Student: How can an antibody grip a thioredoxin surface that mixes greasy side chains with exposed backbone in need of hydrogen bonds?

The target sequence: MRIEILGTGCAKCQSLEHVVRETVSNLGLDAEIVKVNDINDIIEYGAVMTPALVVNGEVKSSGRVPPKEEMEQLLSDQK

The starting antibody Fv, numbered sequentially along each chain: VH: QVQLQESGPGLVKPSQTLSLTCSFSGFSLTTNKNGVGWIRQPSGKGLEWLAYIDGSDSGIYNPSLKSRLTISKDTSKNQVSLKITSVTAADTAVYFCARFNPTGFDYWGQGTLVTVSS VL: DIQMTQSTSSLSASVGDRVTITCRASQRINSEVAWYQQKPGKAVKLLIYYASYLASGVPSRFSGSGSGTDYTLTISSLQQEDFATYFCQQQMDGEITFGQGTKLEIK

Predicted starting complex, target first:
Amino acid sequence: MRIEILGTGCAKCQSLEHVVRETVSNLGLDAEIVKVNDINDIIEYGAVMTPALVVNGEVKSSGRVPPKEEMEQLLSDQK
Amino acid sequence: QVQLQESGPGLVKPSQTLSLTCSFSGFSLTTNKNGVGWIRQPSGKGLEWLAYIDGSDSGIYNPSLKSRLTISKDTSKNQVSLKITSVTAADTAVYFCARFNPTGFDYWGQGTLVTVSS
Amino acid sequence: DIQMTQSTSSLSASVGDRVTITCRASQRINSEVAWYQQKPGKAVKLLIYYASYLASGVPSRFSGSGSGTDYTLTISSLQQEDFATYFCQQQMDGEITFGQGTKLEIK
């Protein structure tokens, strides 16, 4: 599983990273977590707003930090 | 070619619900790659962001207005709608829809005037 | 939430002048600032994104700069078509706020 965290280092960006890393650990997932902070790279992923969560090439959230329960669902069923 | 066009009622009575539609072409909301937002401008005043929506089922709202706003989409028709409840004279403005992405609002409609008057 | 303040509501200038318009954020932002041009009867145009990147099709006489709380839009040699209202906008942390606008008028 590949996870990209798109953001410029803002407060919500840091919160998103924390929730992702905690959820991956709690669920025992085998995931590569990558931070993307260059604005031109972020545009290429096609997310509407940062922070954004990308899982296996698919944007799962944009402009928000999913609550822990939603994050568990997003990472478990690969929506 | 990206284009957006607003449509609205022109005139709405106080306490009623204002409904606006943005029809667009040249892009799609079938994924989270593009967003559409609503911005308003009262006469002689600045711009105020209201909401945006993307390919997901939920919108993001201006916190100061969130309780009165509902944004929705019809992806098959390339339309985004905004509802504003309990309108007053303070809601009189030109309403714009615009495409949104990390660069900002890169394409705008021409705007539609909505007047709230009894 | 983050307020964007354009302290100057209008500026007078002549063709050929160098014009600077400023915008201040109520807290530090990570350069997630865009600048827009608005003219009556015309669609609003994006000029600058991420504080300093020129949007497609925008003349090179427009530039943006700034960091932290202070951001500027500069027109290096004002042209007749540049008389308009200019807005800054921030979008950090998924929230969007606009400055109040600066109207650029013929002196």

Tutor: It has to cover the nonpolar patches without stranding polar groups. Every structure and binding outcome here is computed, not measured.

Student: Heavy-chain Asn32 rests on target Val59, and light-chain Tyr49 grazes target Asn40 and Ile43. Does Asn32 to Asp with Tyr49 to Leu strengthen binding?

Tutor: No, predicted binding gets weaker, so the start remains the running best. No reliable pose emerges to explain why.

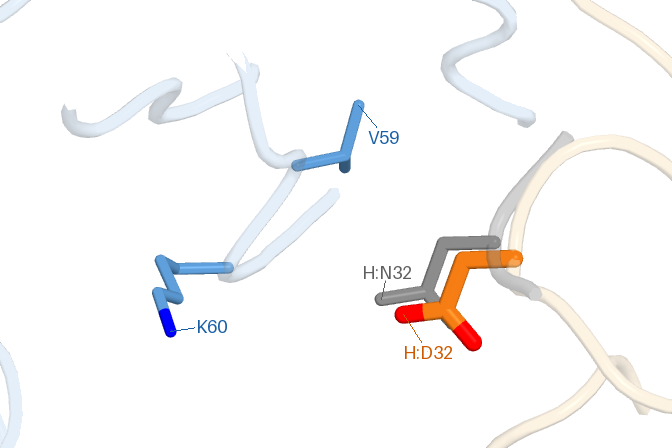
Heavy-chain Asn32 to Asp near target Val59 and Lys60, with the old side chain gray, the new orange and the target blue. Dashes in these pictures mark polar contacts in a single prediction; the discussion ignores those that don't recur across predictions.

Student: Heavy-chain Lys33 shares a backbone hydrogen bond with target Gly46, and heavy-chain Asp54 touches target Val48. Lys33 to Glu with Asp54 to Gln would impair recognition. True?

Tutor: True, modelled recognition is impaired. The pose is uncertain, and the charge reversal cannot be blamed separately.

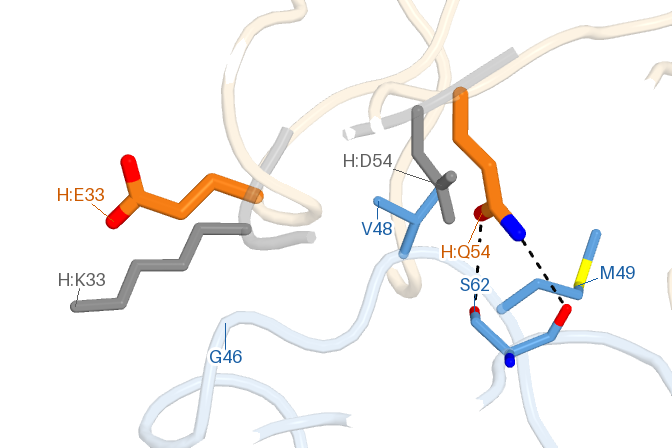
Heavy-chain Lys33 to Glu and Asp54 to Gln near target Gly46 and Val48.

Student: Heavy-chain Phe100 covers target Val48 and Met49, and light-chain Ile96 meets that methionine too. Any benefit from Phe100 to Arg with Ile96 to Trp?

Tutor: None, it's a predicted liability. There is no dependable pose, though charge and bulk may suit this greasy patch poorly.

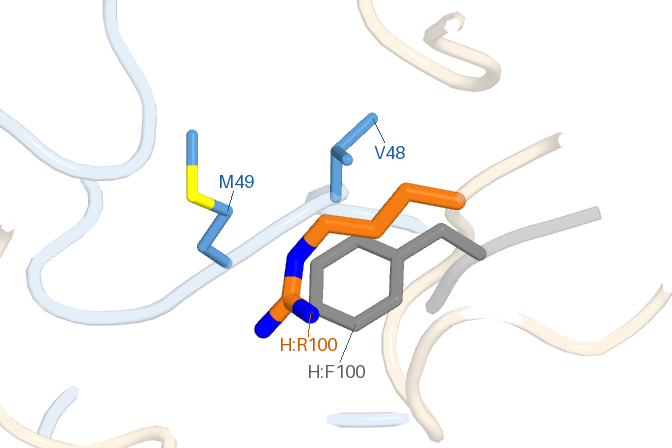
Heavy-chain Phe100 to Arg near target Val48 and Met49.

Student: Does heavy-chain Asp54 to Ile with light-chain Tyr50 to Met do anything? The originals touch target Val48 and Ile39, respectively.

Tutor: Yes, it weakens predicted binding. The complex is too uncertain to supply a reason.

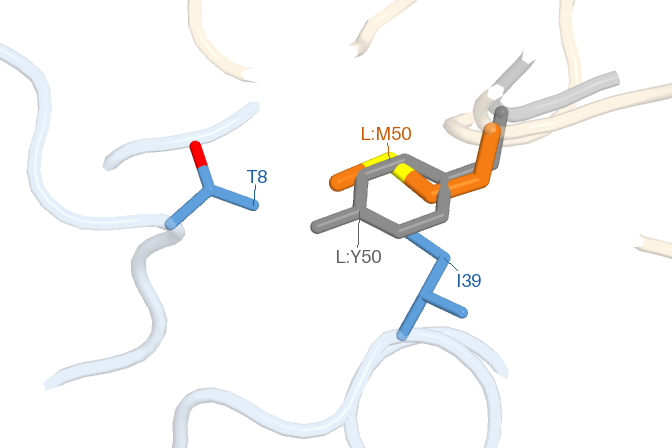
Light-chain Tyr50 to Met near target Thr8 and Ile39.

Student: Does heavy-chain Asp54 to Glu alone, at that Val48 contact, lose or gain affinity?

Tutor: Neither is predicted. Glutamate still touches target Val48, so a longer acid seems tolerated.

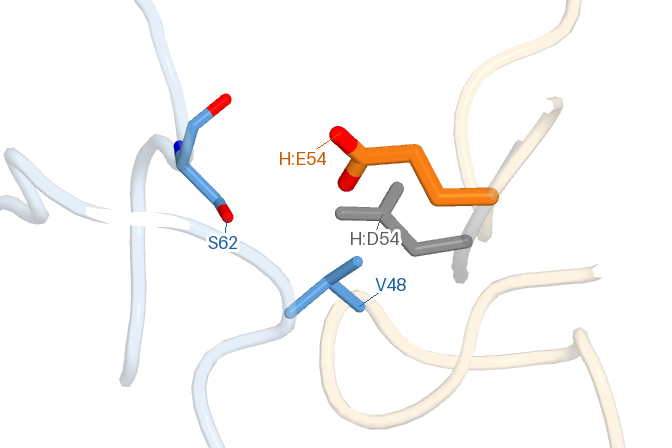
Heavy-chain Asp54 to Glu near target Val48 and Ser62.

Student: Light-chain Gly94 skims target Met49 and Thr50. Does Gly94 to Leu strengthen binding?

Tutor: No, computed binding stays about the same. Leucine reaches target Lys12, Pro51 and Gly63, and hydrogen bonds appear elsewhere, so added contacts need not bring a gain.

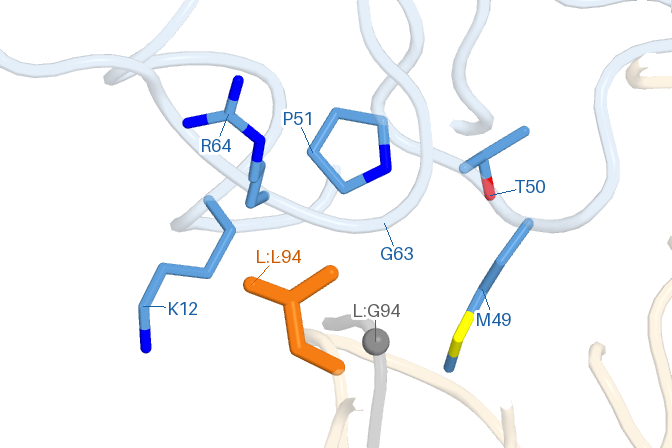
Light-chain Gly94 to Leu near target Lys12, Pro51 and Gly63.

Student: Heavy-chain Lys33 bonds to target Gly46, while heavy-chain Ser56 has no lasting contact. Lys33 to Arg with Ser56 to Leu would impair recognition. True?

Tutor: Not true; predicted recognition improves, and both edits enter the running best. Arginine keeps the backbone bond and leucine reaches target Ser61. The extra covered surface may help, but neither edit is isolated.

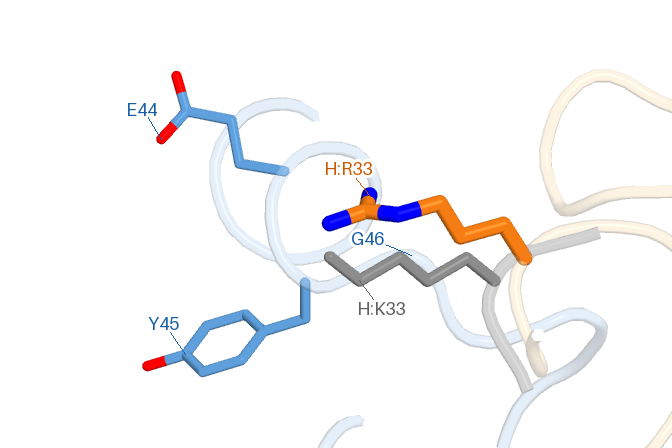
Heavy-chain Lys33 to Arg near target Glu44, Tyr45 and Gly46.

Student: Any benefit from heavy-chain Phe100 to Trp, over target Val48 and Met49?

Tutor: No predicted benefit, no harm. Tryptophan keeps both contacts and hydrogen-bonds to the Val48 backbone; perhaps accommodating its larger ring offsets that bond.

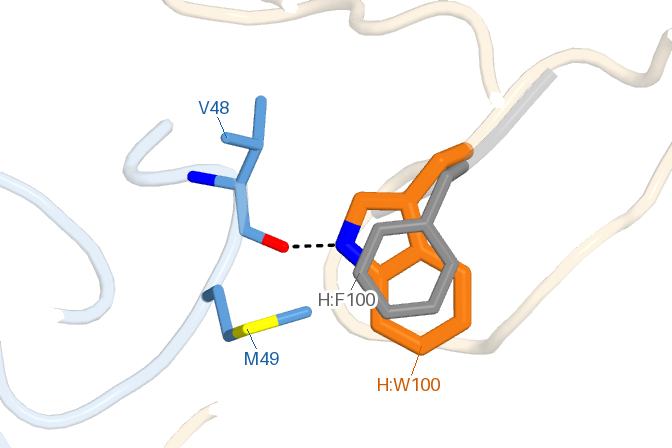
Heavy-chain Phe100 to Trp near target Val48 and Met49.

Student: Heavy-chain Asn32 now only brushes target Gly46 through Val48, plus Val59, while light-chain Tyr53 leans on target Ile39. Does Asn32 to Gly with Tyr53 to Arg do anything?

Tutor: Not really, it's modelled as neutral. Glycine forms a backbone bond with target Val48, and arginine keeps Ile39 while bonding to target Asn40. Such bonds may merely replace ones to water.

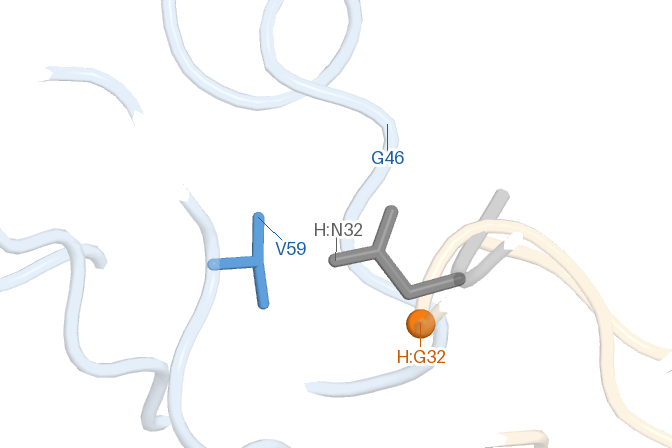
Heavy-chain Asn32 to Gly near target Gly46 and Val59.

Student: Heavy-chain Ser58 lacks a stable contact. Does Ser58 to Tyr, with light-chain Tyr53 to Thr at target Ile39, lose or gain affinity?

Tutor: Neither, by prediction. The new tyrosine meets target Arg64 while threonine lets go of Ile39, possibly an even trade.

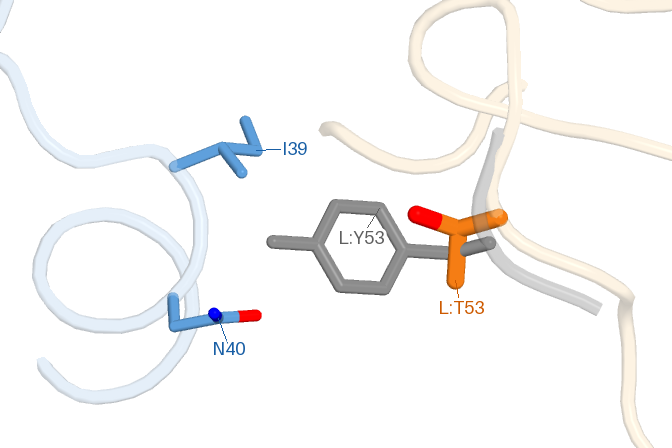
Light-chain Tyr53 to Thr near target Ile39 and Asn40.

Student: Light-chain Asn30 hydrogen-bonds to target Thr8, and light-chain Tyr50 touches target Thr8 and Ile39. Does Asn30 to Asp with Tyr50 to Asn strengthen binding?

Tutor: No, predicted binding gets weaker. Aspartate shifts to the backbone of target Cys10, and asparagine retains only Ile39. Losing those Thr8 contacts and an aromatic face may be the cost.

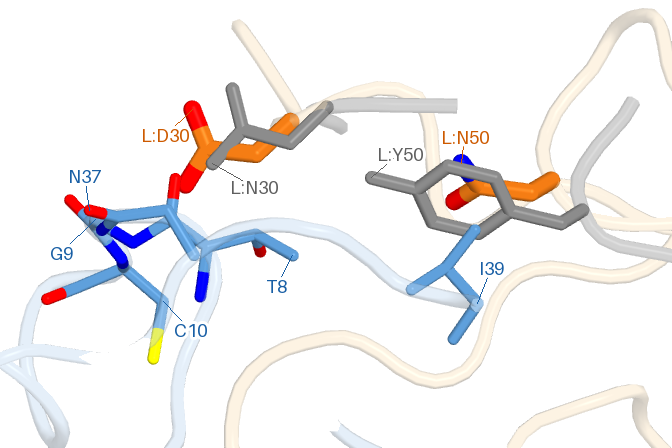
Light-chain Asn30 to Asp and Tyr50 to Asn near target Thr8, Cys10 and Ile39.

Student: Heavy-chain Asn32 still sits loosely by target Gly46 and Val59, and light-chain Met92 touches target Cys10. Asn32 to Tyr with Met92 to Tyr would impair recognition. True?

Tutor: Not true; predicted recognition improves greatly, and both are carried forward. Heavy-chain Tyr32 lies against Gly46 and Val59, light-chain Tyr92 keeps Cys10, and two other loops settle onto target Ile43. The rings plausibly fill loose space, though their shares are unknown.

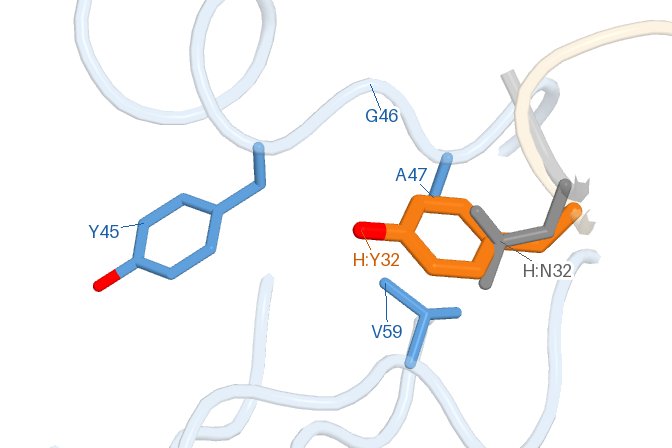
Heavy-chain Asn32 to Tyr near target Gly46 and Val59.

Student: Heavy-chain Tyr52 and Phe100 both cover target Val48 and Met49. Any benefit from Tyr52 to Asp with Phe100 to Tyr?

Tutor: None, it's a large predicted liability. Tyr100 holds both contacts, but Asp52 scarcely reaches Met49. Replacing a ring with a charge beside nonpolar residues is the likelier cause, though untested alone.

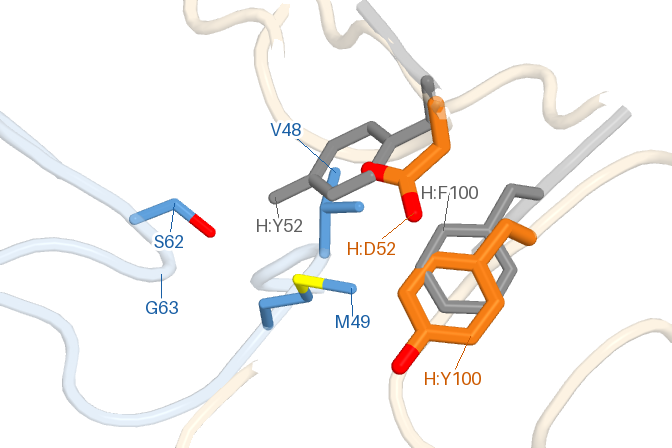
Heavy-chain Tyr52 to Asp and Phe100 to Tyr near target Val48 and Met49.

Student: Heavy-chain Asn101 and light-chain Gln91 each graze target Val48. Does Asn101 to Ile with Gln91 to Ile do anything?

Tutor: Yes, it weakens computed binding. Neither isoleucine gains contact, and heavy-chain Ser58 loses a hydrogen bond to target Arg64, so the harm may be indirect.

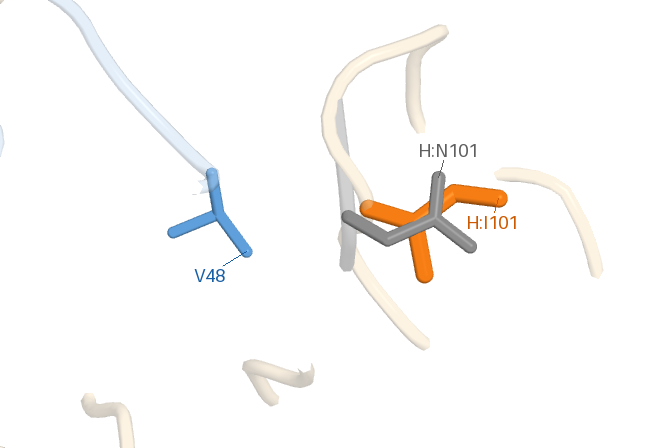
Heavy-chain Asn101 to Ile near target Val48.

Student: Does heavy-chain Phe100 to Leu, against target Val48 and Met49, lose or gain affinity?

Tutor: It gains predicted affinity and joins the running best. Leucine touches the same two residues, so contacts alone don't explain it. A compact, branched hydrophobe may fit more easily than a ring.

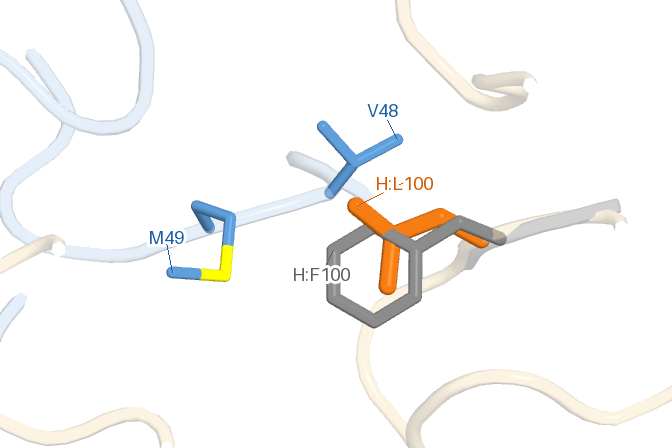
Heavy-chain Phe100 to Leu near target Val48 and Met49.

Student: Heavy-chain Asn101 skims target Val48, and heavy-chain Pro102 presses on target Ile43, Gly46 and Ala47. Does Asn101 to Thr with Pro102 to Ala strengthen binding?

Tutor: Yes, modelled binding strengthens, and both are kept. Threonine still only skims Val48, alanine retains Ile43 and Gly46, and heavy-chain Leu100 leaves target Met49. The contacts offer no clear reason; perhaps the loop sits with less strain.

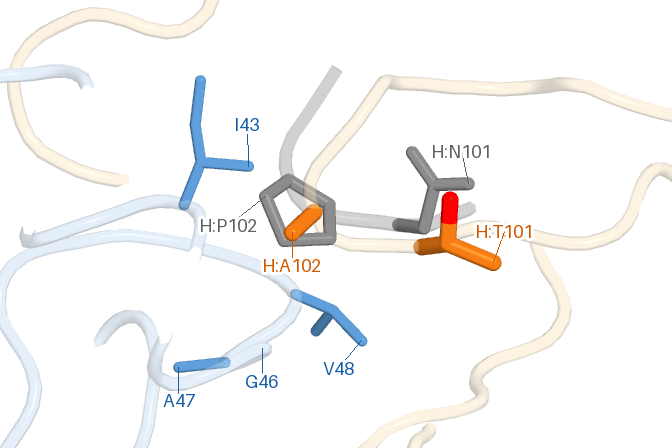
Heavy-chain Asn101 to Thr and Pro102 to Ala near target Ile43, Gly46 and Val48.

Student: Heavy-chain Gly35 hardly reaches target Val48. Gly35 to Met would impair recognition. True?

Tutor: True, predicted recognition is severely impaired. Methionine reaches target Val48, Met49 and Ser62, while heavy-chain Asp54 loses Val48. A long side chain where there was none may crowd the neighbouring loops.

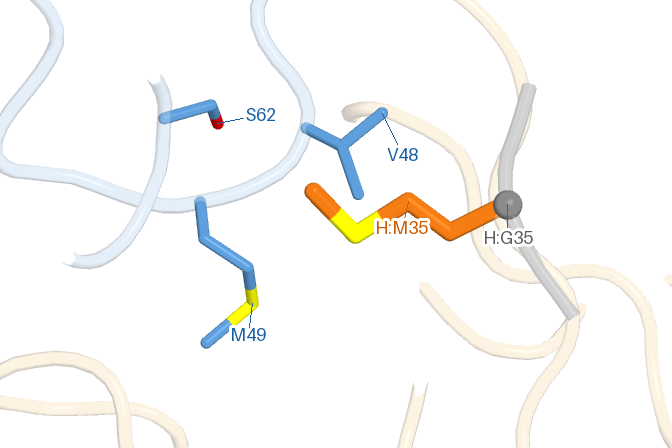
Heavy-chain Gly35 to Met near target Val48, Met49 and Ser62.

Student: Light-chain Asn30 hydrogen-bonds to the backbone of target Thr8, and light-chain Glu32 to target Thr8 and Thr50. Any benefit from Asn30 to Asp with Glu32 to Ala?

Tutor: No benefit or harm is expected, so neither is kept. Alanine loses contact, but aspartate bonds to Thr8 and light-chain Tyr92 to the backbone of target Cys10, which may compensate.

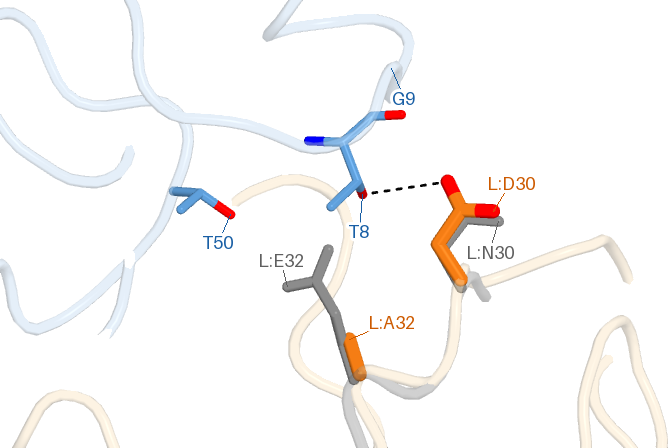
Light-chain Asn30 to Asp and Glu32 to Ala near target Thr8 and Thr50.

Student: Which design comes out best overall?

Tutor: The one with heavy-chain Tyr32, Arg33, Leu56, Leu100, Thr101 and Ala102, plus light-chain Tyr92. It is predicted to bind far better than the start, with a confidently modelled interface.

Its sequence: VH: QVQLQESGPGLVKPSQTLSLTCSFSGFSLTTYRNGVGWIRQPSGKGLEWLAYIDGLDSGIYNPSLKSRLTISKDTSKNQVSLKITSVTAADTAVYFCARLTATGFDYWGQGTLVTVSS VL: DIQMTQSTSSLSASVGDRVTITCRASQRINSEVAWYQQKPGKAVKLLIYYASYLASGVPSRFSGSGSGTDYTLTISSLQQEDFATYFCQQQYDGEITFGQGTKLEIK

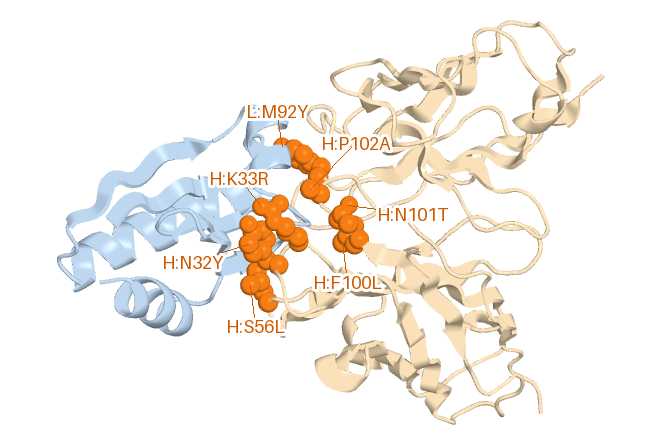
The final complex, with the target pale blue, the binder pale orange and side chains that differ from the start as orange spheres.

Student: So what does this target want from a binder?

Tutor: The predictions favor well-fitted nonpolar cover for target Val48 and Met49, from heavy-chain Tyr52 and Leu100 and light-chain Ile96. Nearby, they favor an aromatic at heavy-chain 32 over target Gly46 and Val59, heavy-chain Leu56 along target Val59 through Ser61, and a small heavy-chain Ala102 against target Ile43. Those three arrive in paired edits, so their individual worth is uncertain.

Light-chain tyrosines cover target Ile39, Ile43 and Cys10. The exposed backbone takes polar partners: heavy-chain Tyr32 and Arg33 at target Tyr45, light-chain Asp93 at target Ala11 and Lys12, and light-chain Asn30 at target Thr8.

The predictions argue against bulk at heavy-chain 35 and, from paired edits only, against charge at heavy-chain 52 or 100 and removing the ring at light-chain 50. They also caution against chasing extra contacts, since fit seems to matter more.